The starting design is a 94-residue minibinder modelled against an exposed strand of its target, an acyl-CoA thioester hydrolase from Gammaproteobacteria. All structures and binding outcomes described here are computational predictions, not measurements.

Target sequence: MSWMFPNPYLCSWQVLPEQIDHYQHANNVAYVSQLEVTSWAHSNHLGLSIEQYQALDRGMAISRHNINYLAAAHVNDLIDCATWIVECDNKLKLARQFQFIRRSDQQTLLTARTEFVCIALSTGKPKRMPKEFSNVYGPATLSPIKFD

Starting design: SGKTVSELIEEMRESLRKVIQEVKEKGEPQKFVIKVELDTYNEVKEYMKRFVEVVPELLDAYRIRLLFMLIDVDRKDDIFYLTGTLIIAIKKNN

Backbone model:
């Protein structure tokens, strides 16, 4: 397994017939949808839910979305979808890295980076992360590789 | 701006069609850039959702492959500035 960083959060995606274009490839909407699914699955695993976001009047709004489409996926492909939190300033900003690998041949199909800014849901304006966010996302942020 | 998100998406669609024709004529990857101003984050979310849905749909209809997509959102003086950037190329059969 050739993940770009250690300790990914992983979920699985099996490509469905309705996600295929007429070239028999998964369409790019399916990839982008899976990025969102993977992000929420990781946040939920860490203990943050949409209900908590709503109660706190806070959300993580996308400020940048960089996607590299490296190879096609086909119907019934089983894809391991990895995400890492790679930056968190514990104040406003969070960044995720993604890598999607087809299980059958270990080919990387997609890499992506998404940057987020914490906002007040009621206004849509930037607002400092509450402790409930930083206490979860900060420790979950990937550390640099250490050397002796 | 005074334009609705739907109007802005239709302008993006027309601009993208022109770049698609350039890809077909030149046979080489081309860069597409669109910049829009939006008044609220809800409009940003709507535009972004429509952008990521419409772009692949249009490219597939013209047999154009999407190599790279960037969506960048800046905020200044209560205005949101969204920049969409694509690298697109001729789609090979396979």
């Amino acid at each position: 397994m050739s993940w770009m960083f250690p300790n990914p959060y992983l979920c699985s995606w099996q490509v469905l017939p309705e996600q295929i274009d007429h070239y028999q490839h998964a369409n790019n909407v399916a990839y982008v949808s899976q990025l969102e699914v993977t992000s929420w699955a990781h946040s939920n695993h860490l203990g943050l839910s949409i209900e908590q976001y709503q109660a706190l009047d806070r959300g993580m709004a996308i400020s940048r979305h960089n996607i590299n489409y490296l190879a096609a996926a086909h119907v019934n492909d089983l894809i391991d979808c990895a995400t890492w939190i790679v930056e968190c300033d514990n104040k406003l900003k969070l960044a995720r890295q993604f890598q999607f690998i087809r299980r059958s041949d270990q080919q990387t199909l997609l890499t992506a980076r998404t940057e987020f800014v914490c906002i007040a849901l009621s206004t849509g304006k930037p607002k400092r992360m509450p402790k409930e966010f930083s206490n979860v996302y900060g420790p979950a942020t990937l550390s640099p590789i250490k050397f002796d | 701006s005074g334009k609705t998100v739907s109007e802005l998406i239709e302008e993006m669609r027309e601009s993208l069609r022109k770049v698609i024709q350039e890809v077909k004529e030149k046979g080489e990857p081309q860069k597409f850039v669109i910049k829009v101003e939006l008044d609220t984050y809800n409009e940003v979310k709507e535009y972004m959702k429509r952008f990521v849905e419409v772009v692949p749909e249009l490219l597939d209809a013209y047999r154009i492959r999407l190599l790279f997509m960037l969506i960048d959102v800046d905020r200044k003086d209560d205005i949101f500035y969204l920049t969409g950037t694509l690298i697109i190329a001729i789609k090979k059969n396979n």

The binder's second strand pairs with the target's, with backbone hydrogen bonds joining binder Leu67, Met69, Ile71 and Val73 to target Tyr69, Ile67, His65 and Ser63, respectively. Alongside, the binder's second helix lays Tyr41, Met48, Val52 and Pro56 on the target surface, while its loop residues Arg63 and Lys91 reach target Tyr23.

## Candidate 1: Asp60Tyr/Leu67Gln/Asp72Lys

In the starting binder, Asp60 lies near the like-charged target Asp21, Leu67 pairs with target Tyr69, and Asp72 grazes target Ser63 and Arg64. The predicted outcome of replacing all three is a large loss of affinity. The variant cannot be placed reliably on the target, and no single mutation can be blamed.

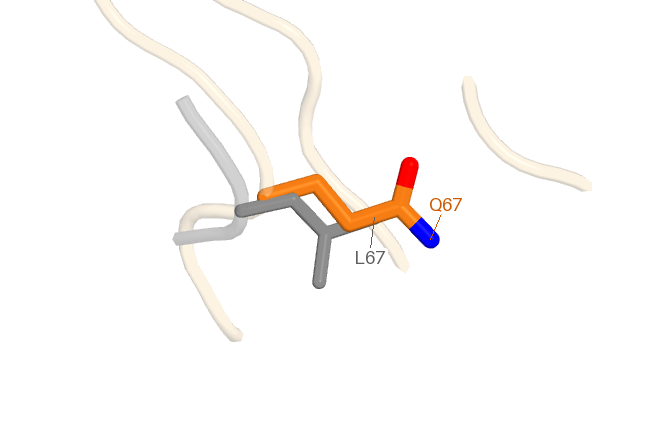
Leu67Gln overlaid on the earlier pose, with the old side chain gray and the new orange; target residues, blue in other close-ups, are too distant to appear. The close-ups each come from a single predicted structure, whose polar contacts are dashed; a bond that most other predictions lack is treated as absent in the text.

## Candidate 2: Met69Val

Binder Met69 pairs through its backbone with target Ile67. Introducing valine is a major setback for predicted binding. No dependable pose emerges; since valine offers the same backbone groups, the side chain's length or shape probably matters.

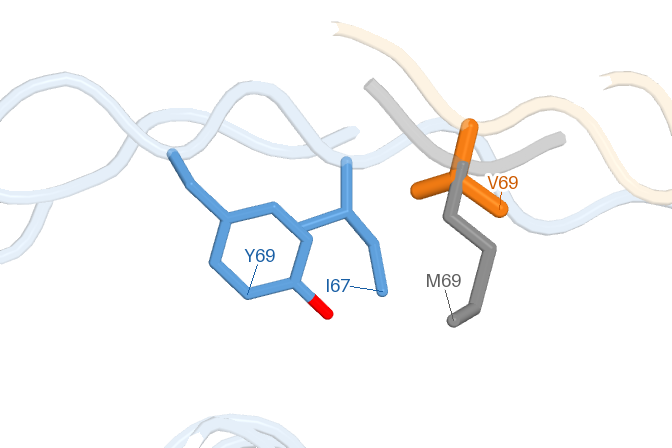
Met69Val overlaid on the earlier pose, with target Ile67 and Tyr69.

## Candidate 3: Lys91Arg

Binder Lys91 forms a salt bridge with target Asp21 and rests against Tyr23. Compared with the starting design, the arginine variant is predicted to bind tighter, and it becomes the best design so far. Arginine keeps both interactions and also packs against Asp21, perhaps helped by its broad guanidinium group. Elsewhere, binder Phe68 gains contact with target Asn68.

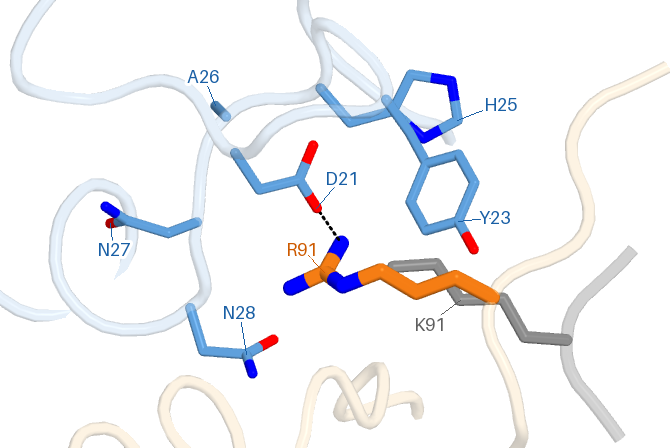
Lys91Arg among target residues including Asp21, Tyr23 and His25.

## Candidate 4: Asn42Asp

Binder Asn42 hydrogen-bonds to the backbone of target Gly124. Upon mutation to aspartate, the complex is expected to form less readily, so asparagine stays. Only a glancing contact remains, probably because a carboxylate cannot replace the amide as a hydrogen-bond donor.

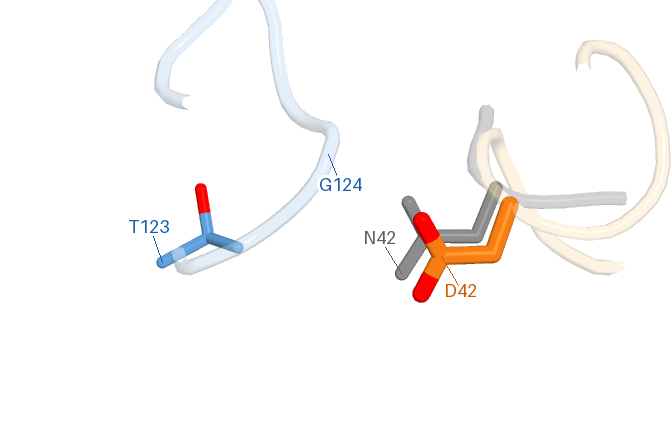
Asn42Asp beside target Thr123 and Gly124.

## Candidate 5: Arg63Met/Met69Trp/Leu70Arg

Binder Arg63 brushes target His22, Met69 pairs with and leans on target Ile67, and Leu70 lies against target Arg64 and Asn66. With all three replaced, modelled binding deteriorates sharply from the best design so far. No reliable pose results. Crowding by tryptophan and repulsion between the new arginine and target Arg64 are plausible causes, but neither is isolated.

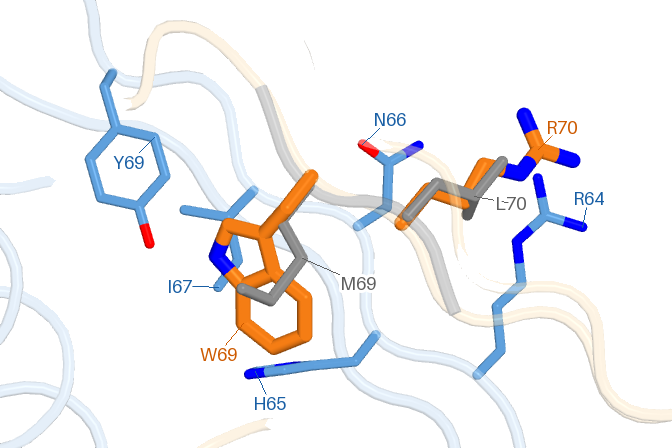
Met69Trp and Leu70Arg overlaid on the earlier pose, with target Arg64 to Ile67 and Tyr69.

## Candidate 6: Pro56Ser

Pro56, within the binder's second helix, sits against target Asn28, Val29 and Val32. The prediction for serine is a large gain of affinity, and the mutation is carried forward. Serine itself hardly touches the target, but binder Val52 gains packing against target Asn28 and Val29, and binder Asp60 against target Asp21, while binder Phe68 loses its contact with target Asn68. Removing proline, which disrupts helical hydrogen bonding, may let the helix settle more closely.

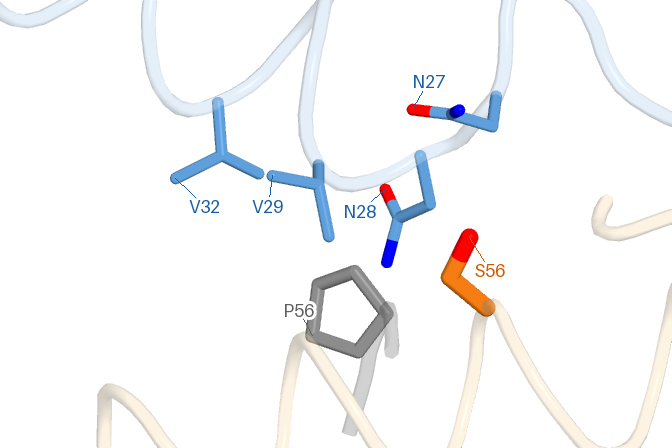
Pro56Ser with target Asn27, Asn28, Val29 and Val32.

## Candidate 7: Tyr41Ile

Binder Tyr41 covers target Ala61, Ile119 and Gly124. Isoleucine is a neutral change for computed binding and is not kept. It retains only the Gly124 contact, suggesting that the ring's wider reach is dispensable.

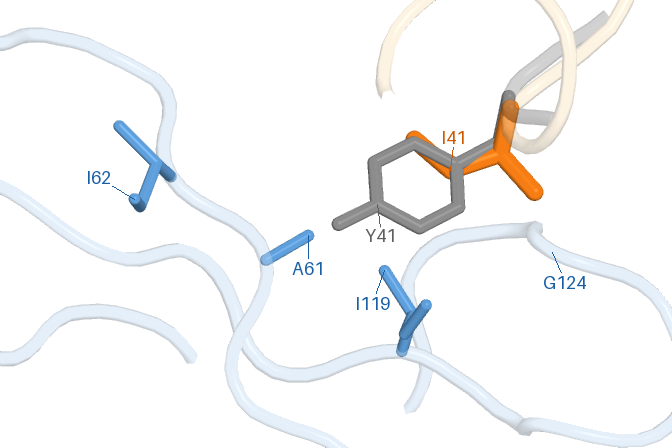
Tyr41Ile with target Ala61, Ile62, Ile119 and Gly124.

## Candidate 8: Arg65Glu

Binder Arg65 donates a hydrogen bond to the backbone of target Leu70. The glutamate variant and the best design so far are predicted to bind about equally, so arginine remains. Glutamate makes no lasting contact, and the backbone bond from binder Asp60 to target Tyr23 also disappears. Apparently neither bond contributes much.

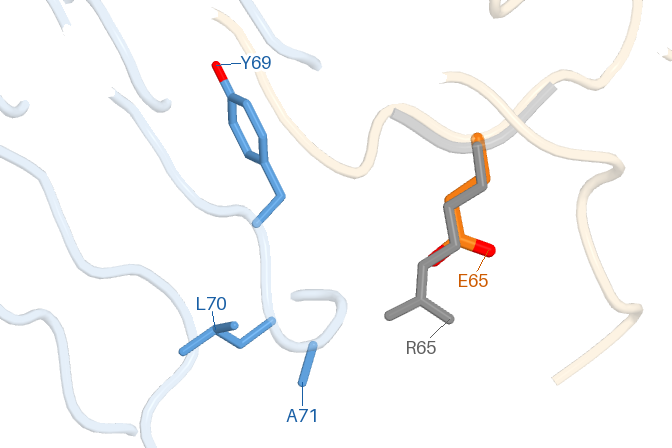
Arg65Glu near target Tyr69, Leu70 and Ala71.

## Candidate 9: Asp60Gly

Binder Asp60 now hydrogen-bonds to target His22 and Tyr23 but presses against the like-charged Asp21. With glycine, the modelled complex forms about as readily, and the mutation is dropped. Glycine only skims this loop, while binder Ser56 gains packing and a hydrogen bond with target Asn28. These gains and relief of repulsion may offset the lost bonds.

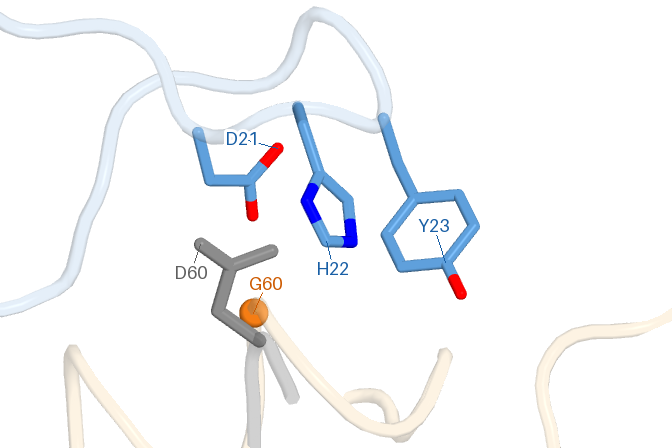
Asp60Gly beside target Asp21, His22 and Tyr23.

## Candidate 10: Phe80Gln

Phe80, on the binder's third strand, just reaches target Gly124. Predicted binding holds steady with glutamine, which is not adopted. Glutamine has no persistent target contact, and binder Val52 loses its packing against target Asn28. Position 80 seems peripheral to the interface.

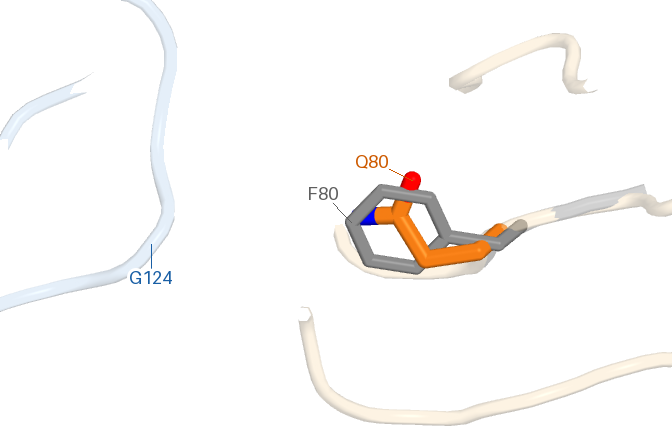
Phe80Gln near target Gly124.

## Candidate 11: Val55His

Binder Val55 lightly touches target Asn28. The computed outcome for histidine is essentially unchanged affinity, so valine stays. Histidine adds a hydrogen bond to Asn28, which may merely repay the cost of taking both groups out of water.

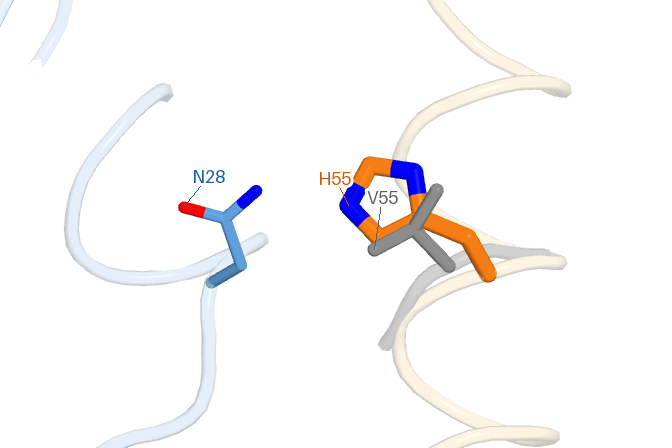
Val55His beside target Asn28.

## Candidate 12: Met69Tyr

Binder Met69 still pairs with the backbone of target Ile67. Introduced here, tyrosine is a severe setback for predicted binding and is rejected. The pairing survives and the ring lies against target His65 and Ile67, although binder Val52 loses contact with target Asn28. These contacts do not explain so large a drop. Together with Met69Val, the result suggests a site suited to a flexible, unbranched side chain.

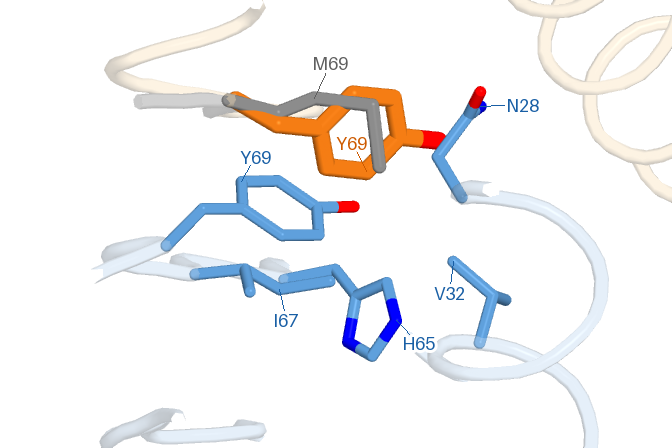
Met69Tyr with target Asn28, Val32, His65, Ile67 and Tyr69.

## Candidate 13: Val54Ser/Arg63Gly/Phe68Asn

Binder Val54 has no stable target contact, Arg63 rests on target Tyr23, and Phe68 on target Asn66. The triple variant is predicted to bind tighter than the best design so far and replaces it. Ser54 remains out of contact and Gly63 only grazes Tyr23, but the binder's new Asn68 hydrogen-bonds to target Asn66, Asn68 and the Ile67 backbone. Binder Val52 loses its packing with target Asn28, and binder Asp60 its backbone bond to target Tyr23. An amide plausibly suits this polar strand face, though the gain belongs to the three mutations together.

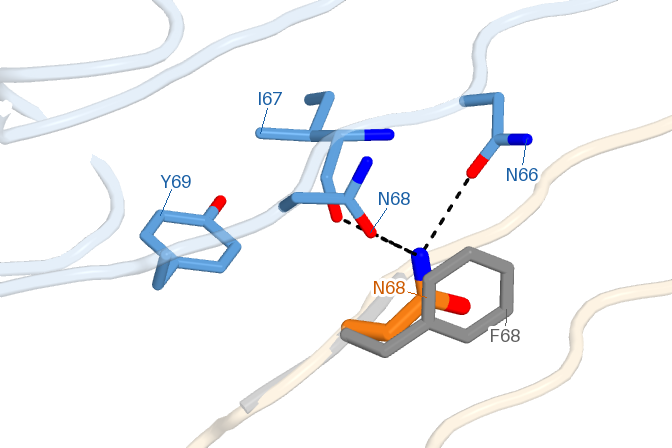
Binder Phe68Asn opposite target Asn66, Ile67, Asn68 and Tyr69.

## Candidate 14: Leu70Glu

Binder Leu70 lies across target Arg64 and Asn66. Upon mutation to glutamate, the complex is expected to form about as readily, and leucine is retained. Glutamate keeps the Asn66 contact and forms a salt bridge with Arg64, apparently an even trade for nonpolar packing.

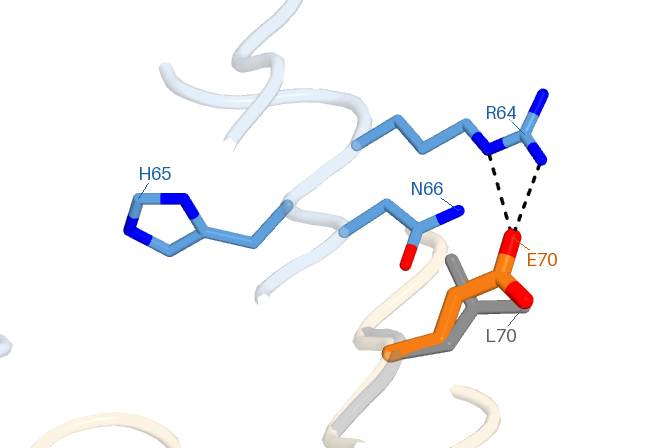
Leu70Glu with target Arg64, His65 and Asn66.

## Candidate 15: Tyr62Phe

Binder Tyr62 makes marginal contact with target Tyr23. Modelled binding stays level with phenylalanine, which is not carried forward. The contact remains marginal, so the hydroxyl probably adds little.

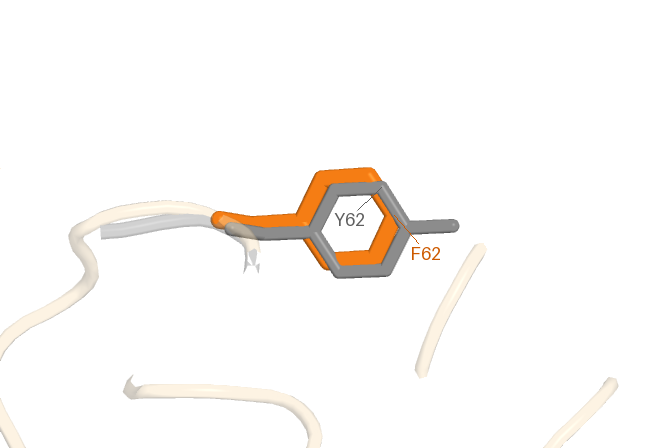
Tyr62Phe, with no target residue near enough to show.

## Candidate 16: Arg91Gln

Binder Arg91 forms a salt bridge with target Asp21, packs against Tyr23 and hydrogen-bonds to His25. The prediction for glutamine is no appreciable change in affinity, so arginine stays. Only the Tyr23 packing survives. Charge is therefore unlikely to explain arginine's advantage over lysine; a flat, polar end group, shared with glutamine, might.

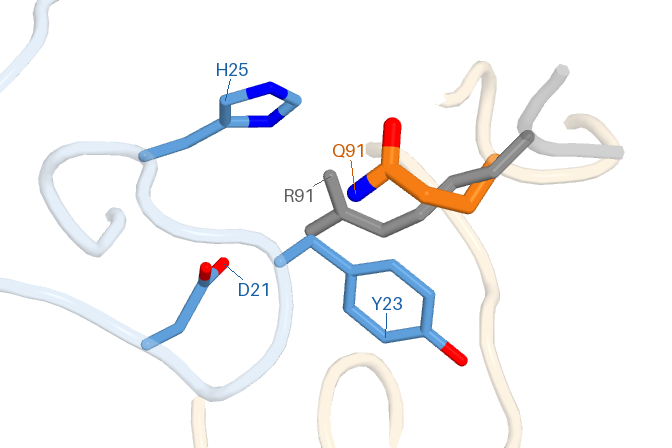
Arg91Gln with target Asp21, Tyr23 and His25.

## Candidate 17: Val73Asn

Binder Val73 pairs with and packs against target Ser63. Asparagine is neutral for predicted binding and is not adopted. It preserves both contacts and adds a hydrogen bond to the backbone of target Ile62, suggesting that strand pairing matters more here than side-chain polarity.

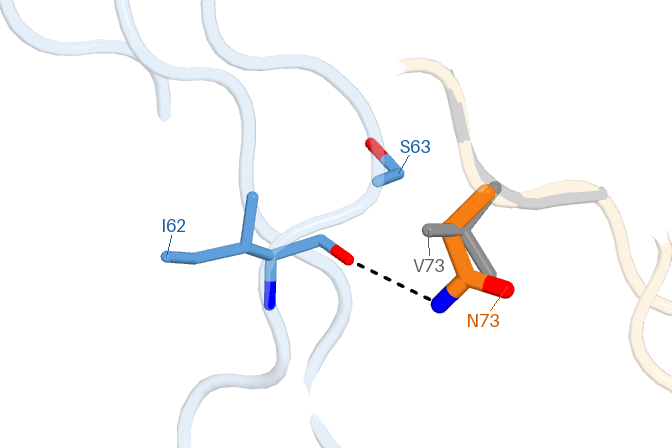
Val73Asn beside target Ile62 and Ser63.

## Candidate 18: Arg65Val/Asn68Asp/Asp72Trp

Binder Arg65 grazes target Leu70, binder Asn68 bonds to target Asn66, Ile67 and Asn68, and binder Asp72 forms a salt bridge with target Arg64. The triple variant is predicted to bind more weakly than the best design so far and is discarded. Val65 makes no lasting contact, Asp68 keeps only the bond to target Asn68, and Trp72 touches Arg64 without a salt bridge. Losing the amide donor or the charge pair could be responsible, but their effects cannot be separated.

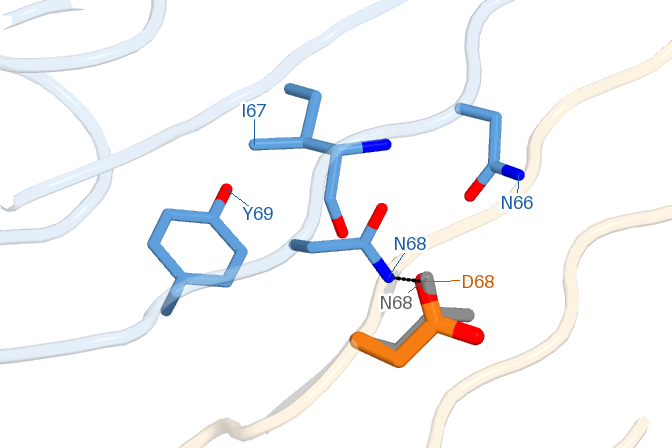
Binder Asn68Asp opposite target Asn66, Ile67, Asn68 and Tyr69.

## The final design and the target's preferences

The best design overall is candidate 13, which carries Val54Ser/Pro56Ser/Arg63Gly/Phe68Asn/Lys91Arg. Its interface is modelled with confidence, and its predicted binding is far better than that of the starting design.

Final design: SGKTVSELIEEMRESLRKVIQEVKEKGEPQKFVIKVELDTYNEVKEYMKRFVESVSELLDAYGIRLLNMLIDVDRKDDIFYLTGTLIIAIRKNN

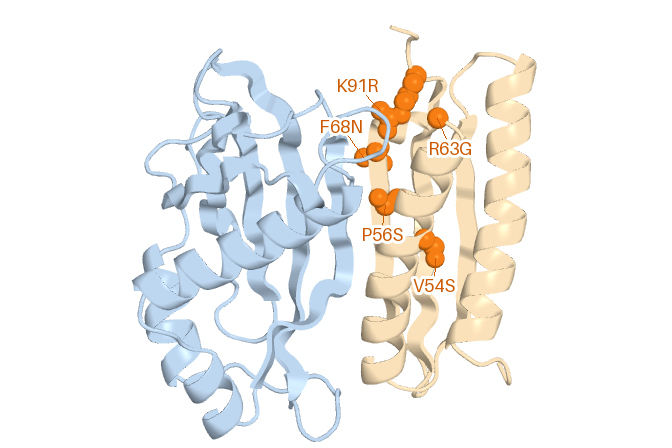
The final complex, with the target pale blue, the binder pale orange and side chains that differ from the start as orange spheres.

The predictions favor a binder whose positions 67, 69, 71 and 73 pair with the target strand from Tyr69 to Ser63. Methionine is preferred at binder position 69, and asparagine at 68 fits the target's neighboring amides, although its benefit appears only together with Ser54 and Gly63. On the adjoining helix, the favored arrangement places nonpolar Met48 against target Ile62 and Val52 against target Val29 and Val32, with serine at 56. At binder position 91, arginine or glutamine serves against target Tyr23.

Binder positions 41, 60, 65, 70 and 73 each tolerate a quite different side chain, and an extra hydrogen bond or salt bridge does not by itself raise predicted affinity. The predictions argue against proline at 56, a branched or aromatic residue at 69, and aspartate in place of the hydrogen-bond donor at 42.